# Exploring a nanobody's interface with a KTSC domain-containing protein

A tyrosine on one of the target's strands offers a binder both an aromatic ring and hydrogen bonds, alongside a largely hydrophobic patch of strand and helix. The target is a KTSC domain-containing protein from Candidatus Thermoplasmatota. All structures and binding effects here are computed; none has been measured.

Target sequence: MKNTHEHIWVWVQDSLLYKAVYRLKDCSFIVYNDQDEVILRYTGVTPEQLEQLQRMFVRIGAKQLPNQAAPFTYL

Starting nanobody: QWQLVESGGGLVQAGGSLRLSCTASGFIFMFYSFGWYRQTAGNEREWVAFINFLGNTNYADSVKGRFTISRDNAKNTVYLQMNSLKPEDTAVYYCAAVATVNAPERPEDMPYWGQGTPVTVSS

A model of the two together, with the target as the first chain:
């Protein structure tokens, strides 16, 4: 059984660490800064758009975390 | 602090072309969607084109086939290539930004605006 309800990416931009979480359950896409503060929140990102989102993260060199994501500080 | 700065406006003859640029700072550019809007004196702002953060585009019927919106995430810049310009395209053009997939239904619901760049198309 795979946990396909969340997709998590981490990356560094301008020497700052970011985390993004997509939740299939409510089609939400949320970006956090390194203090776990929400800096962006989208709703209505469809499962069809998830592939575009994954390609975007590959382009910027983001690491996709396993389905049971490590705590933010682990990164 | 965020900033949107438009450039590239000017005077051009009908049938001519212009390329507008909008440079953004203070945003995480790749996660923002952008729109171009235009306004003539005494009228409300009119939506022209939209590019979402995933790169998908939409156009108003009045400009479809003549205008192209694009983005360069490496340069934090959005472009509007305007071809086959007509006198009715004369307006002040504004860049606007939003953290949503789709453009808000009303222009006044866009949260971030540039100061505008005037475009005059002479007959």
């Amino acid at each position: 059984m795979k946990n396909t309800h969340e997709h998590i990416w981490v990356w560094v931009q301008d020497s700052l660490l970011y985390k993004a979480v997509y939740r299939l359950k409510d089609c939400s896409f949320i970006v956090y800064n390194d203090q776990d503060e929400v800096i962006l929140r989208y709703t209505g990102v469809t499962p069809e758009q998830l592939e575009q989102l994954q390609r975007m993260f590959v382009r910027i060199g983001a690491k996709q975390l396993p389905n049971q994501a490590a705590p933010f500080t682990y990164l | 602090q965020w900033q949107l700065v438009e450039s590239g406006g000017g005077l051009v003859q009908a049938g001519g072309s212009l390329r507008l640029s909008c440079t953004a700072s203070g945003f995480i550019f790749m996660f923002y969607s952008f729109g171009w809007y235009r306004q003539t004196a005494g009228n409300e702002r009119e939506w022209v084109a939209f590019i979402n953060f995933l790169g998908n585009t939409n156009y108003a019927d009045s400009v479809k086939g003549r205008f192209t919106i694009s983005r360069d995430n490496a340069k934090n810049t959005v472009y509007l290539q305007m071809n086959s310009l007509k006198p009715e395209d004369t307006a002040v053009y504004y860049c606007a930004a939003v953290a949503t997939v789709n453009a808000p239904e009303r222009p006044e619901d866009m949260p971030y605006w540039g100061q505008g760049t005037p475009v005059t198309v002479s007959s």

Each variant alters the working design, the best nanobody so far, in its binding loops (CDR1, CDR2 and CDR3). Numbering is sequential along each chain, and residues are the binder's unless marked as the target's.

## Arg100 and Leu101

Problem: In CDR3, Thr100 grazes target Tyr42 and Val101 rests against it. What comes of arginine in place of Thr100 and leucine in place of Val101?

Solution: A predicted gain, and both are carried forward. Leu101 reaches target Gly44 and Val45 as well as Tyr42, which Arg100 only brushes. Leu54 adds a backbone hydrogen bond to target Gln52. Leucine's longer reach may help, though neither replacement is isolated.

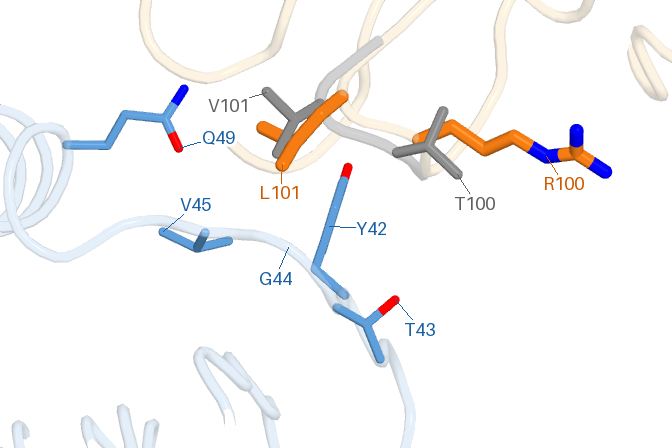
Leu101 and Arg100 near target Tyr42, Gly44 and Val45, with old side chains gray, new ones orange and target residues blue. Here and below, any dashes link polar atoms that lie close in one sampled model; only those that persist from model to model count as bonds in the text.

## Leu28, Val31 and Val32

Problem: In CDR1, Ile28 touches target Tyr18, Phe31 the hydrophobic patch, and Tyr32 target Leu40. What about leucine in place of Ile28 and valine in place of both aromatics?

Solution: Predicted affinity is lower. Leu28 adds target Gln13, but Val31 misses target Trp11, Met56 and Phe57, and Val32 hardly reaches target Leu40. Thinner packing may be responsible, with no single replacement to blame.

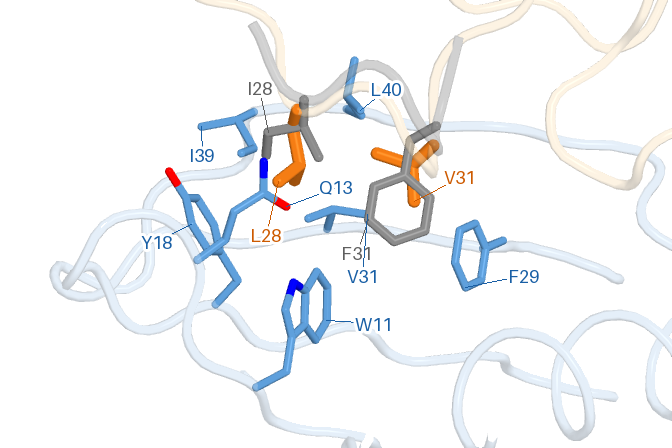
Val31 and Leu28 near target Trp11, Tyr18 and Phe29.

## Phe32 and Ile54

Problem: Tyr32 meets target Leu40, while CDR2's Leu54 lies against the target's helical Gln49, Gln52 and Leu53. How do phenylalanine in place of Tyr32 and isoleucine in place of Leu54 fare?

Solution: The predicted loss is large. No reliable pose emerges, so contacts cannot explain it.

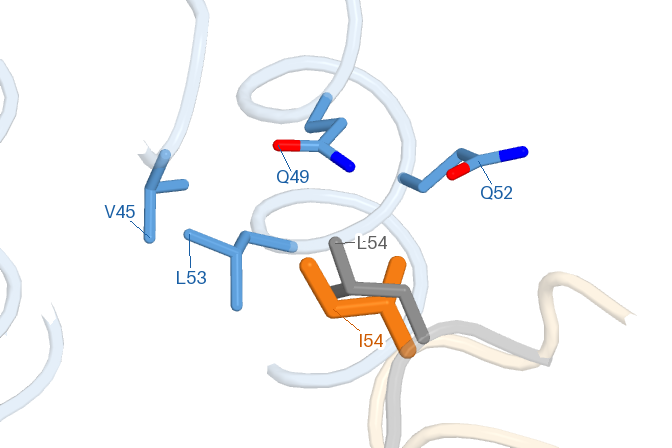
Ile54 beside target Gln49, Gln52 and Leu53.

## Gly56

Problem: CDR2's Asn56 skims target Gln49 and Gln52. What does glycine in its place do?

Solution: It lowers predicted affinity. Gly56 makes no lasting contact, and Leu54 loses its hydrogen bond to target Gln52. Glycine's flexibility may loosen the loop.

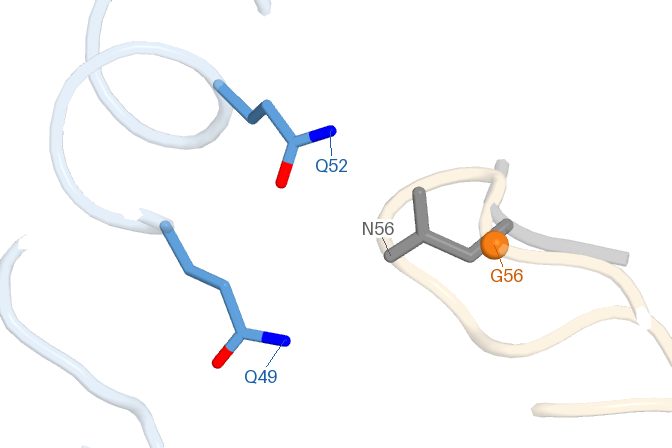
Gly56 near target Gln49 and Gln52.

## Arg30, Thr100 and Val104

Problem: Met30 contacts target Met56 and Ile60, Arg100 brushes target Tyr42, and Pro104 has no steady partner. What follows from arginine in place of Met30, threonine in place of Arg100 and valine in place of Pro104?

Solution: A predicted loss. Contacts at these positions are unchanged, though Leu54's hydrogen bond disappears. A charge beside hydrophobic residues may be costly, as may removing Arg100.

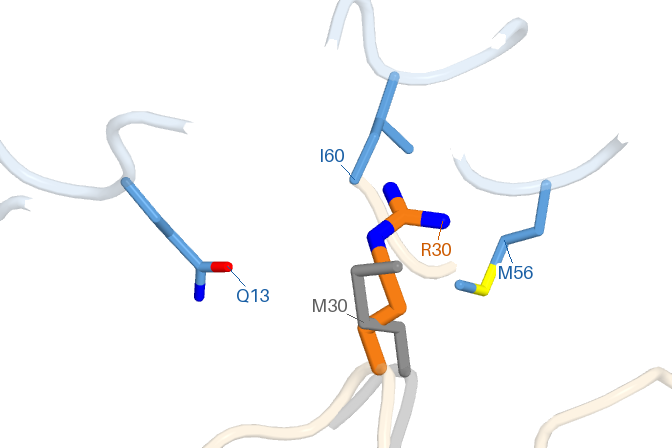
Arg30 near target Met56 and Ile60.

## Trp53 and Ile54

Problem: CDR2's Phe53 nestles among target Phe29, Tyr42, Leu53 and Met56, with Leu54 on the helix. What happens with tryptophan in place of Phe53 and isoleucine in place of Leu54?

Solution: Predicted affinity is far lower, and the binder cannot be placed with confidence. Both variants containing Ile54 fare badly, suggesting that branching near the backbone fits poorly, but neither tests it alone.

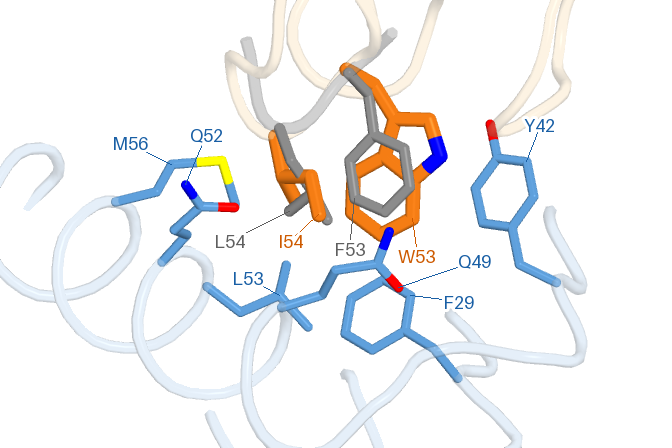
Trp53 and Ile54 near target Phe29, Tyr42 and Gln52.

## Met28, Phe30 and Trp31

Problem: Ile28 touches target Tyr18, while Met30 and Phe31 cover the hydrophobic patch. What of methionine in place of Ile28, phenylalanine in place of Met30 and tryptophan in place of Phe31?

Solution: A large predicted loss follows. Crowding is plausible, but there is no dependable pose to show it.

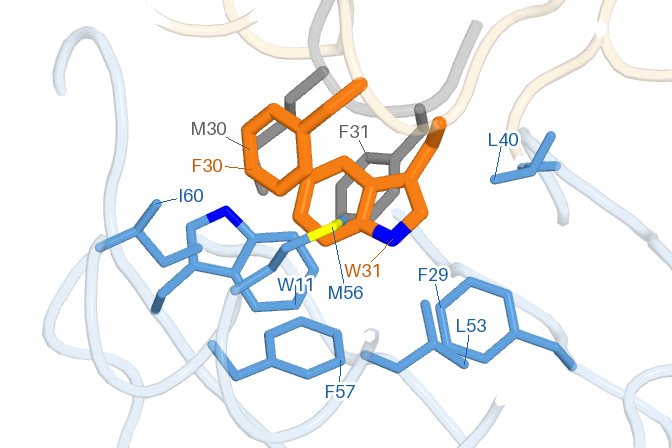
Trp31 and Phe30 near target Trp11, Met56 and Ile60.

## Gly100

Problem: Arg100 makes only glancing contact with target Tyr42. How does glycine in its place compare?

Solution: Predicted affinity is lower. Gly100 gains a backbone hydrogen bond to target Tyr42, but Phe53 leaves target Met56 and Leu54 loses its hydrogen bond. Arginine may support the binding arrangement indirectly.

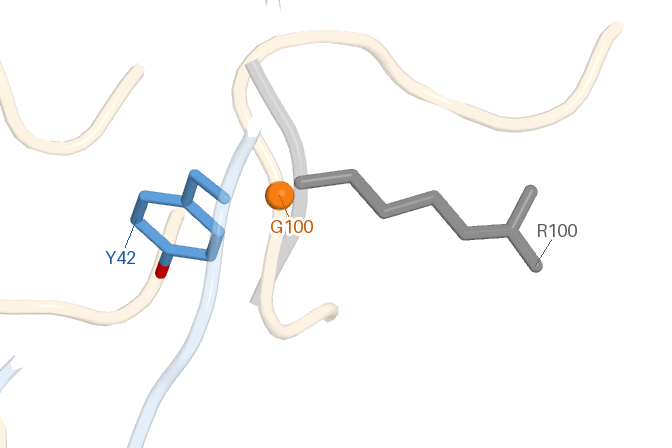
Gly100 beside target Tyr42.

## Val31

Problem: Phe31 contacts target Trp11, Phe29, Leu40, Met56 and Phe57, with a backbone hydrogen bond to target Tyr42. What does valine in its place do alone?

Solution: Predicted affinity is about the same, and Phe31 stays. Valine keeps the hydrogen bond and touches target Phe29, Val31 and Leu40. Met30 picks up target Trp11 and Phe57, perhaps compensating for the missing ring.

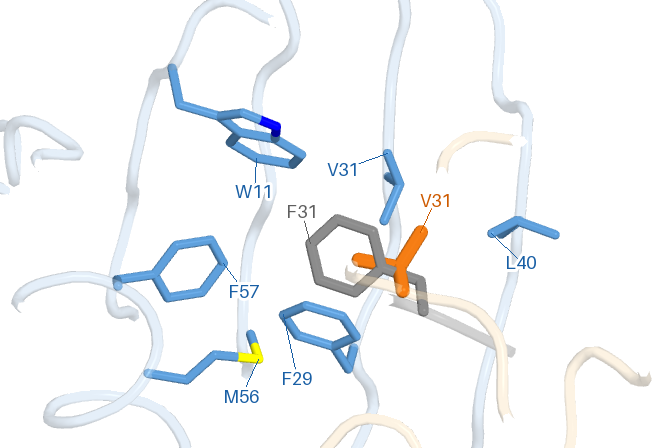
Binder Val31 near target Phe29, Val31 and Leu40.

## Leu28

Problem: Ile28 leans on the target's strand residue Tyr18. What is the effect of leucine in its place?

Solution: Predicted affinity is higher, and Leu28 joins the working design. It touches target Ile39 as well as Tyr18, so its branching may suit this surface better. With Val31 neutral alone, Val32 becomes the likeliest cause of the earlier loss involving all three.

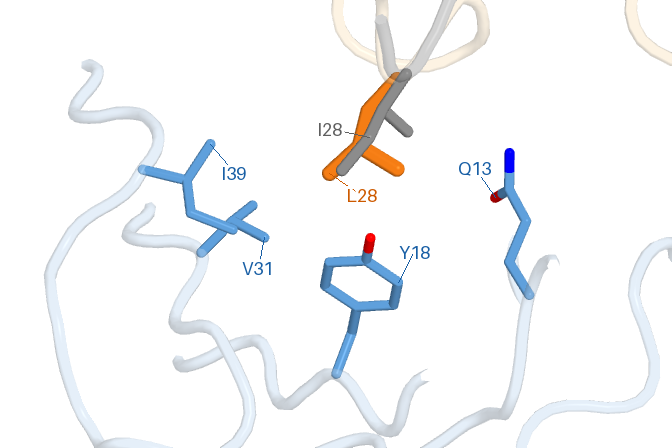
Leu28 near target Tyr18 and Ile39.

## Met34, Thr102 and Asp111

Problem: Phe34 in CDR1 and Asn102 and Pro111 in CDR3 lack steady target contacts. What results from methionine in place of Phe34, threonine in place of Asn102 and aspartate in place of Pro111?

Solution: A predicted gain, and the working design takes all three. None engages the target steadily, so contacts offer no explanation; an effect on loop shape is possible.

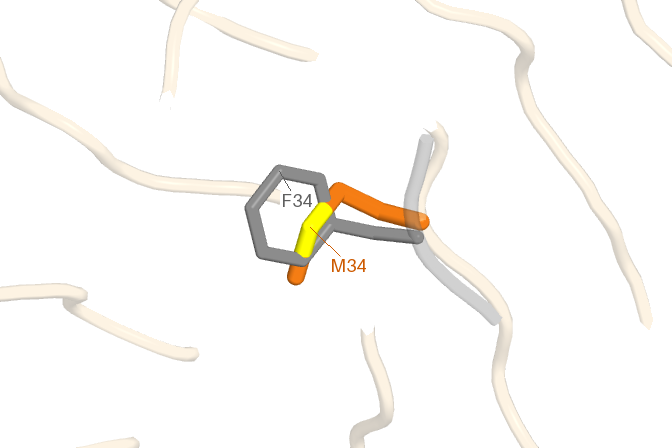
Met34, with no target residue close enough to draw.

## Ile28, Leu31 and Trp53

Problem: Leu28 touches target Tyr18, while Phe31 and Phe53 share target Phe29 and Met56. What about isoleucine in place of Leu28, leucine in place of Phe31 and tryptophan in place of Phe53?

Solution: This variant brings a large predicted loss. Ile28 adds target Trp11 and Trp53 hydrogen-bonds to target Tyr42, but Leu31 and Trp53 both miss target Met56. Trp53 reaches target Val45 while Leu101 loses target Gly44 and Val45, so the bigger ring may displace CDR3.

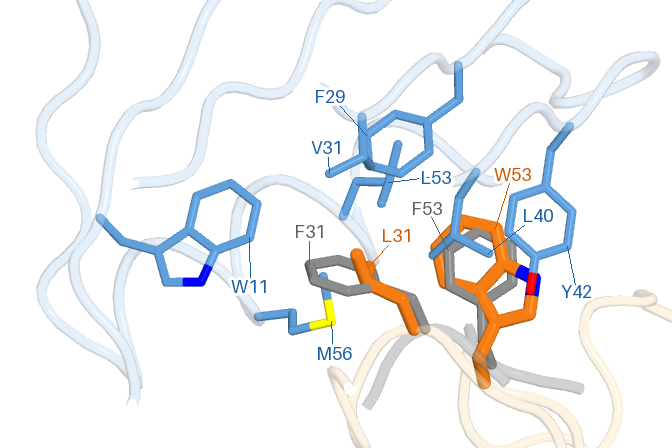
Leu31 and Trp53 near target Phe29, Tyr42 and Met56.

## Ser58, Gly98 and Ser100

Problem: Asn58 has no steady partner, and Val98 and Arg100 graze target Tyr42. How does the design respond to serine in place of both Asn58 and Arg100, with glycine in place of Val98?

Solution: Its predicted affinity is lower. Contacts there look unchanged, though Met30 slips off target Met56. A more flexible CDR3 might contribute.

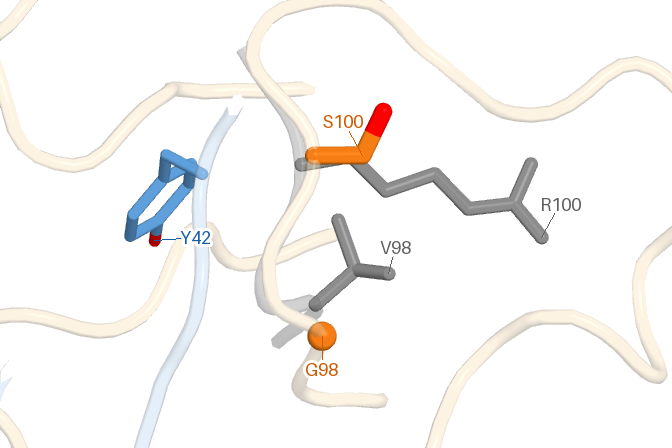
Gly98 and Ser100 near target Tyr42.

## Tyr30, Asp31 and His33

Problem: Met30 and Phe31 sit on the hydrophobic patch, and Ser33 skims target Tyr42. What comes of tyrosine in place of Met30, aspartate in place of Phe31 and histidine in place of Ser33?

Solution: Predicted affinity is far lower, and the pose changes. Tyr30 hydrogen-bonds to target Gln52, Asp31 forms a salt bridge with target Arg59, and His33 has no stable contact. The patch probably disfavors a buried charge.

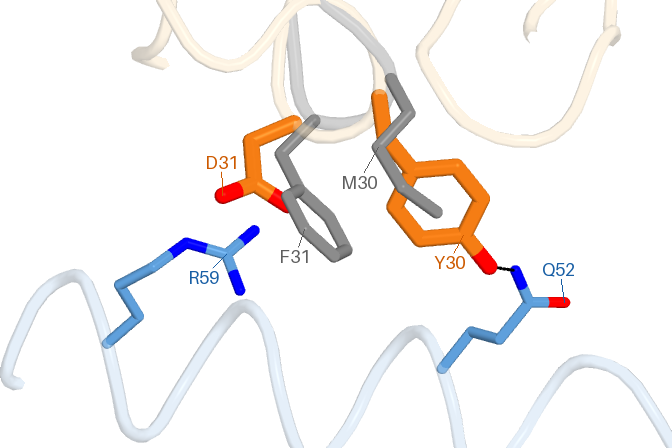
Asp31 and Tyr30 near target Gln52 and Arg59, with the old binder laid onto the new pose.

## Leu31

Problem: Phe31 spans the patch from target Trp11 to Phe57. What does leucine in its place do?

Solution: Predicted affinity is essentially unchanged, and Phe31 remains. Leucine trades target Phe57 for target Val31 and keeps the backbone hydrogen bond. Hydrophobic character seems to matter more here than a ring.

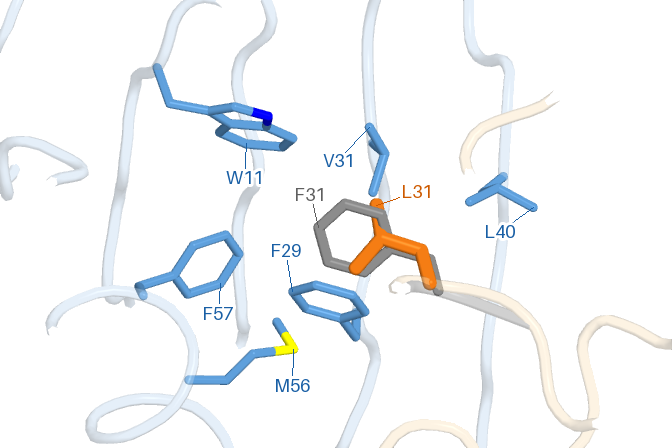
Leu31 near target Trp11, Phe29 and Leu40.

## Ile28

Problem: Leu28 now rests only on target Tyr18. What happens with isoleucine in its place?

Solution: A predicted loss, although Ile28 also touches target Tyr18. Contacts do not explain the difference, but it matches the earlier preference for leucine.

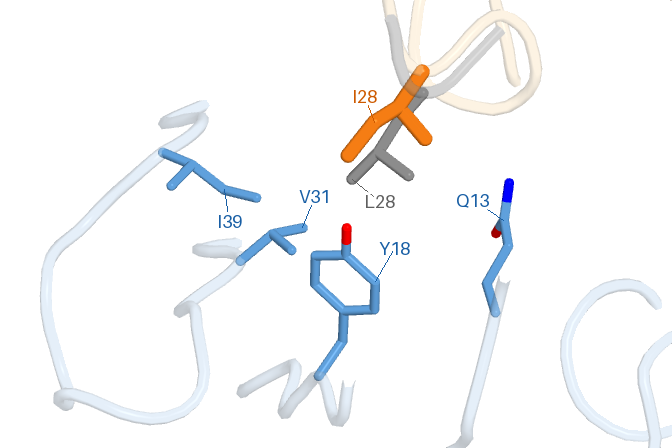
Ile28 near target Tyr18 and Ile39.

## Asn28 and Trp100

Problem: Leu28 meets target Tyr18, and Arg100 brushes target Tyr42. How do asparagine in place of Leu28 and tryptophan in place of Arg100 fare?

Solution: The predicted loss is large, with no trustworthy pose. Polarity at position 28 or bulk at 100 could be responsible.

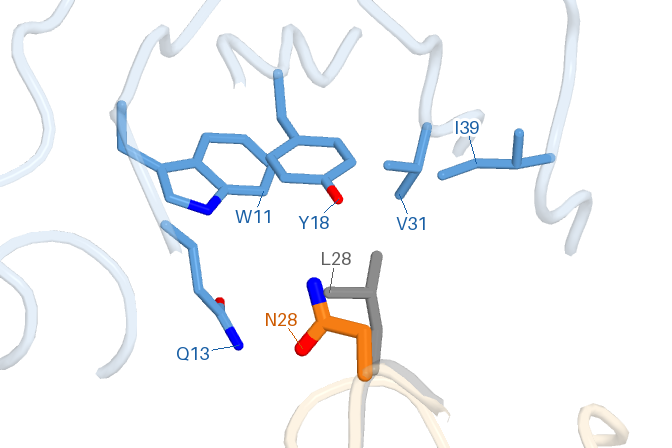
Asn28 near target Tyr18 and Ile39, with the variant laid onto the earlier design's pose.

## What the target wants

The best design carries Leu28, Met34, Arg100, Leu101, Thr102 and Asp111. Its predicted affinity is far higher than the starting nanobody's, and its interface is modelled with moderate confidence.

Final sequence: QWQLVESGGGLVQAGGSLRLSCTASGFLFMFYSMGWYRQTAGNEREWVAFINFLGNTNYADSVKGRFTISRDNAKNTVYLQMNSLKPEDTAVYYCAAVARLTAPERPEDMDYWGQGTPVTVSS

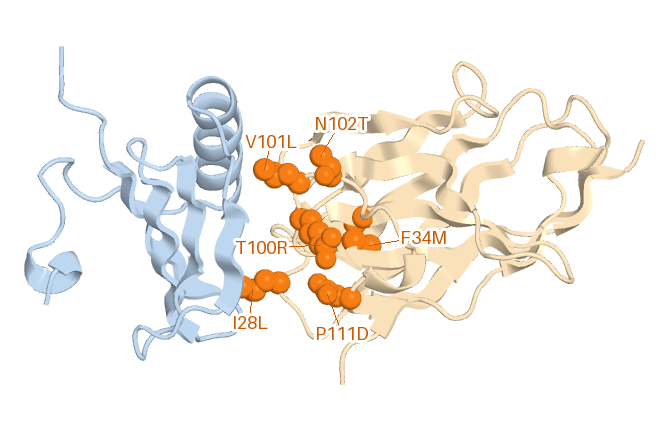
The final complex, with the target pale blue, the binder pale orange and side chains that differ from the start as orange spheres.

The predictions favor hydrophobic contact from all three loops. In CDR1, Leu28 meets target Tyr18, Met30 meets target Met56 and Ile60, and Tyr32 covers target Leu40. Position 31 accepts phenylalanine, leucine or valine, each keeping a backbone hydrogen bond to target Tyr42. Phe53 and Leu101 both lie against that tyrosine, while Leu54 holds the helix.

They also favor keeping Arg100 and Asn56 despite their light contacts, and Met34, Thr102 and Asp111 as a set. They disfavor glycine at 56 or 100 and isoleucine at 28. Less certainly, because these replacements come in combinations, they argue against charge at 30 or 31, tryptophan at 31 or 53, valine at 32 and isoleucine at 54.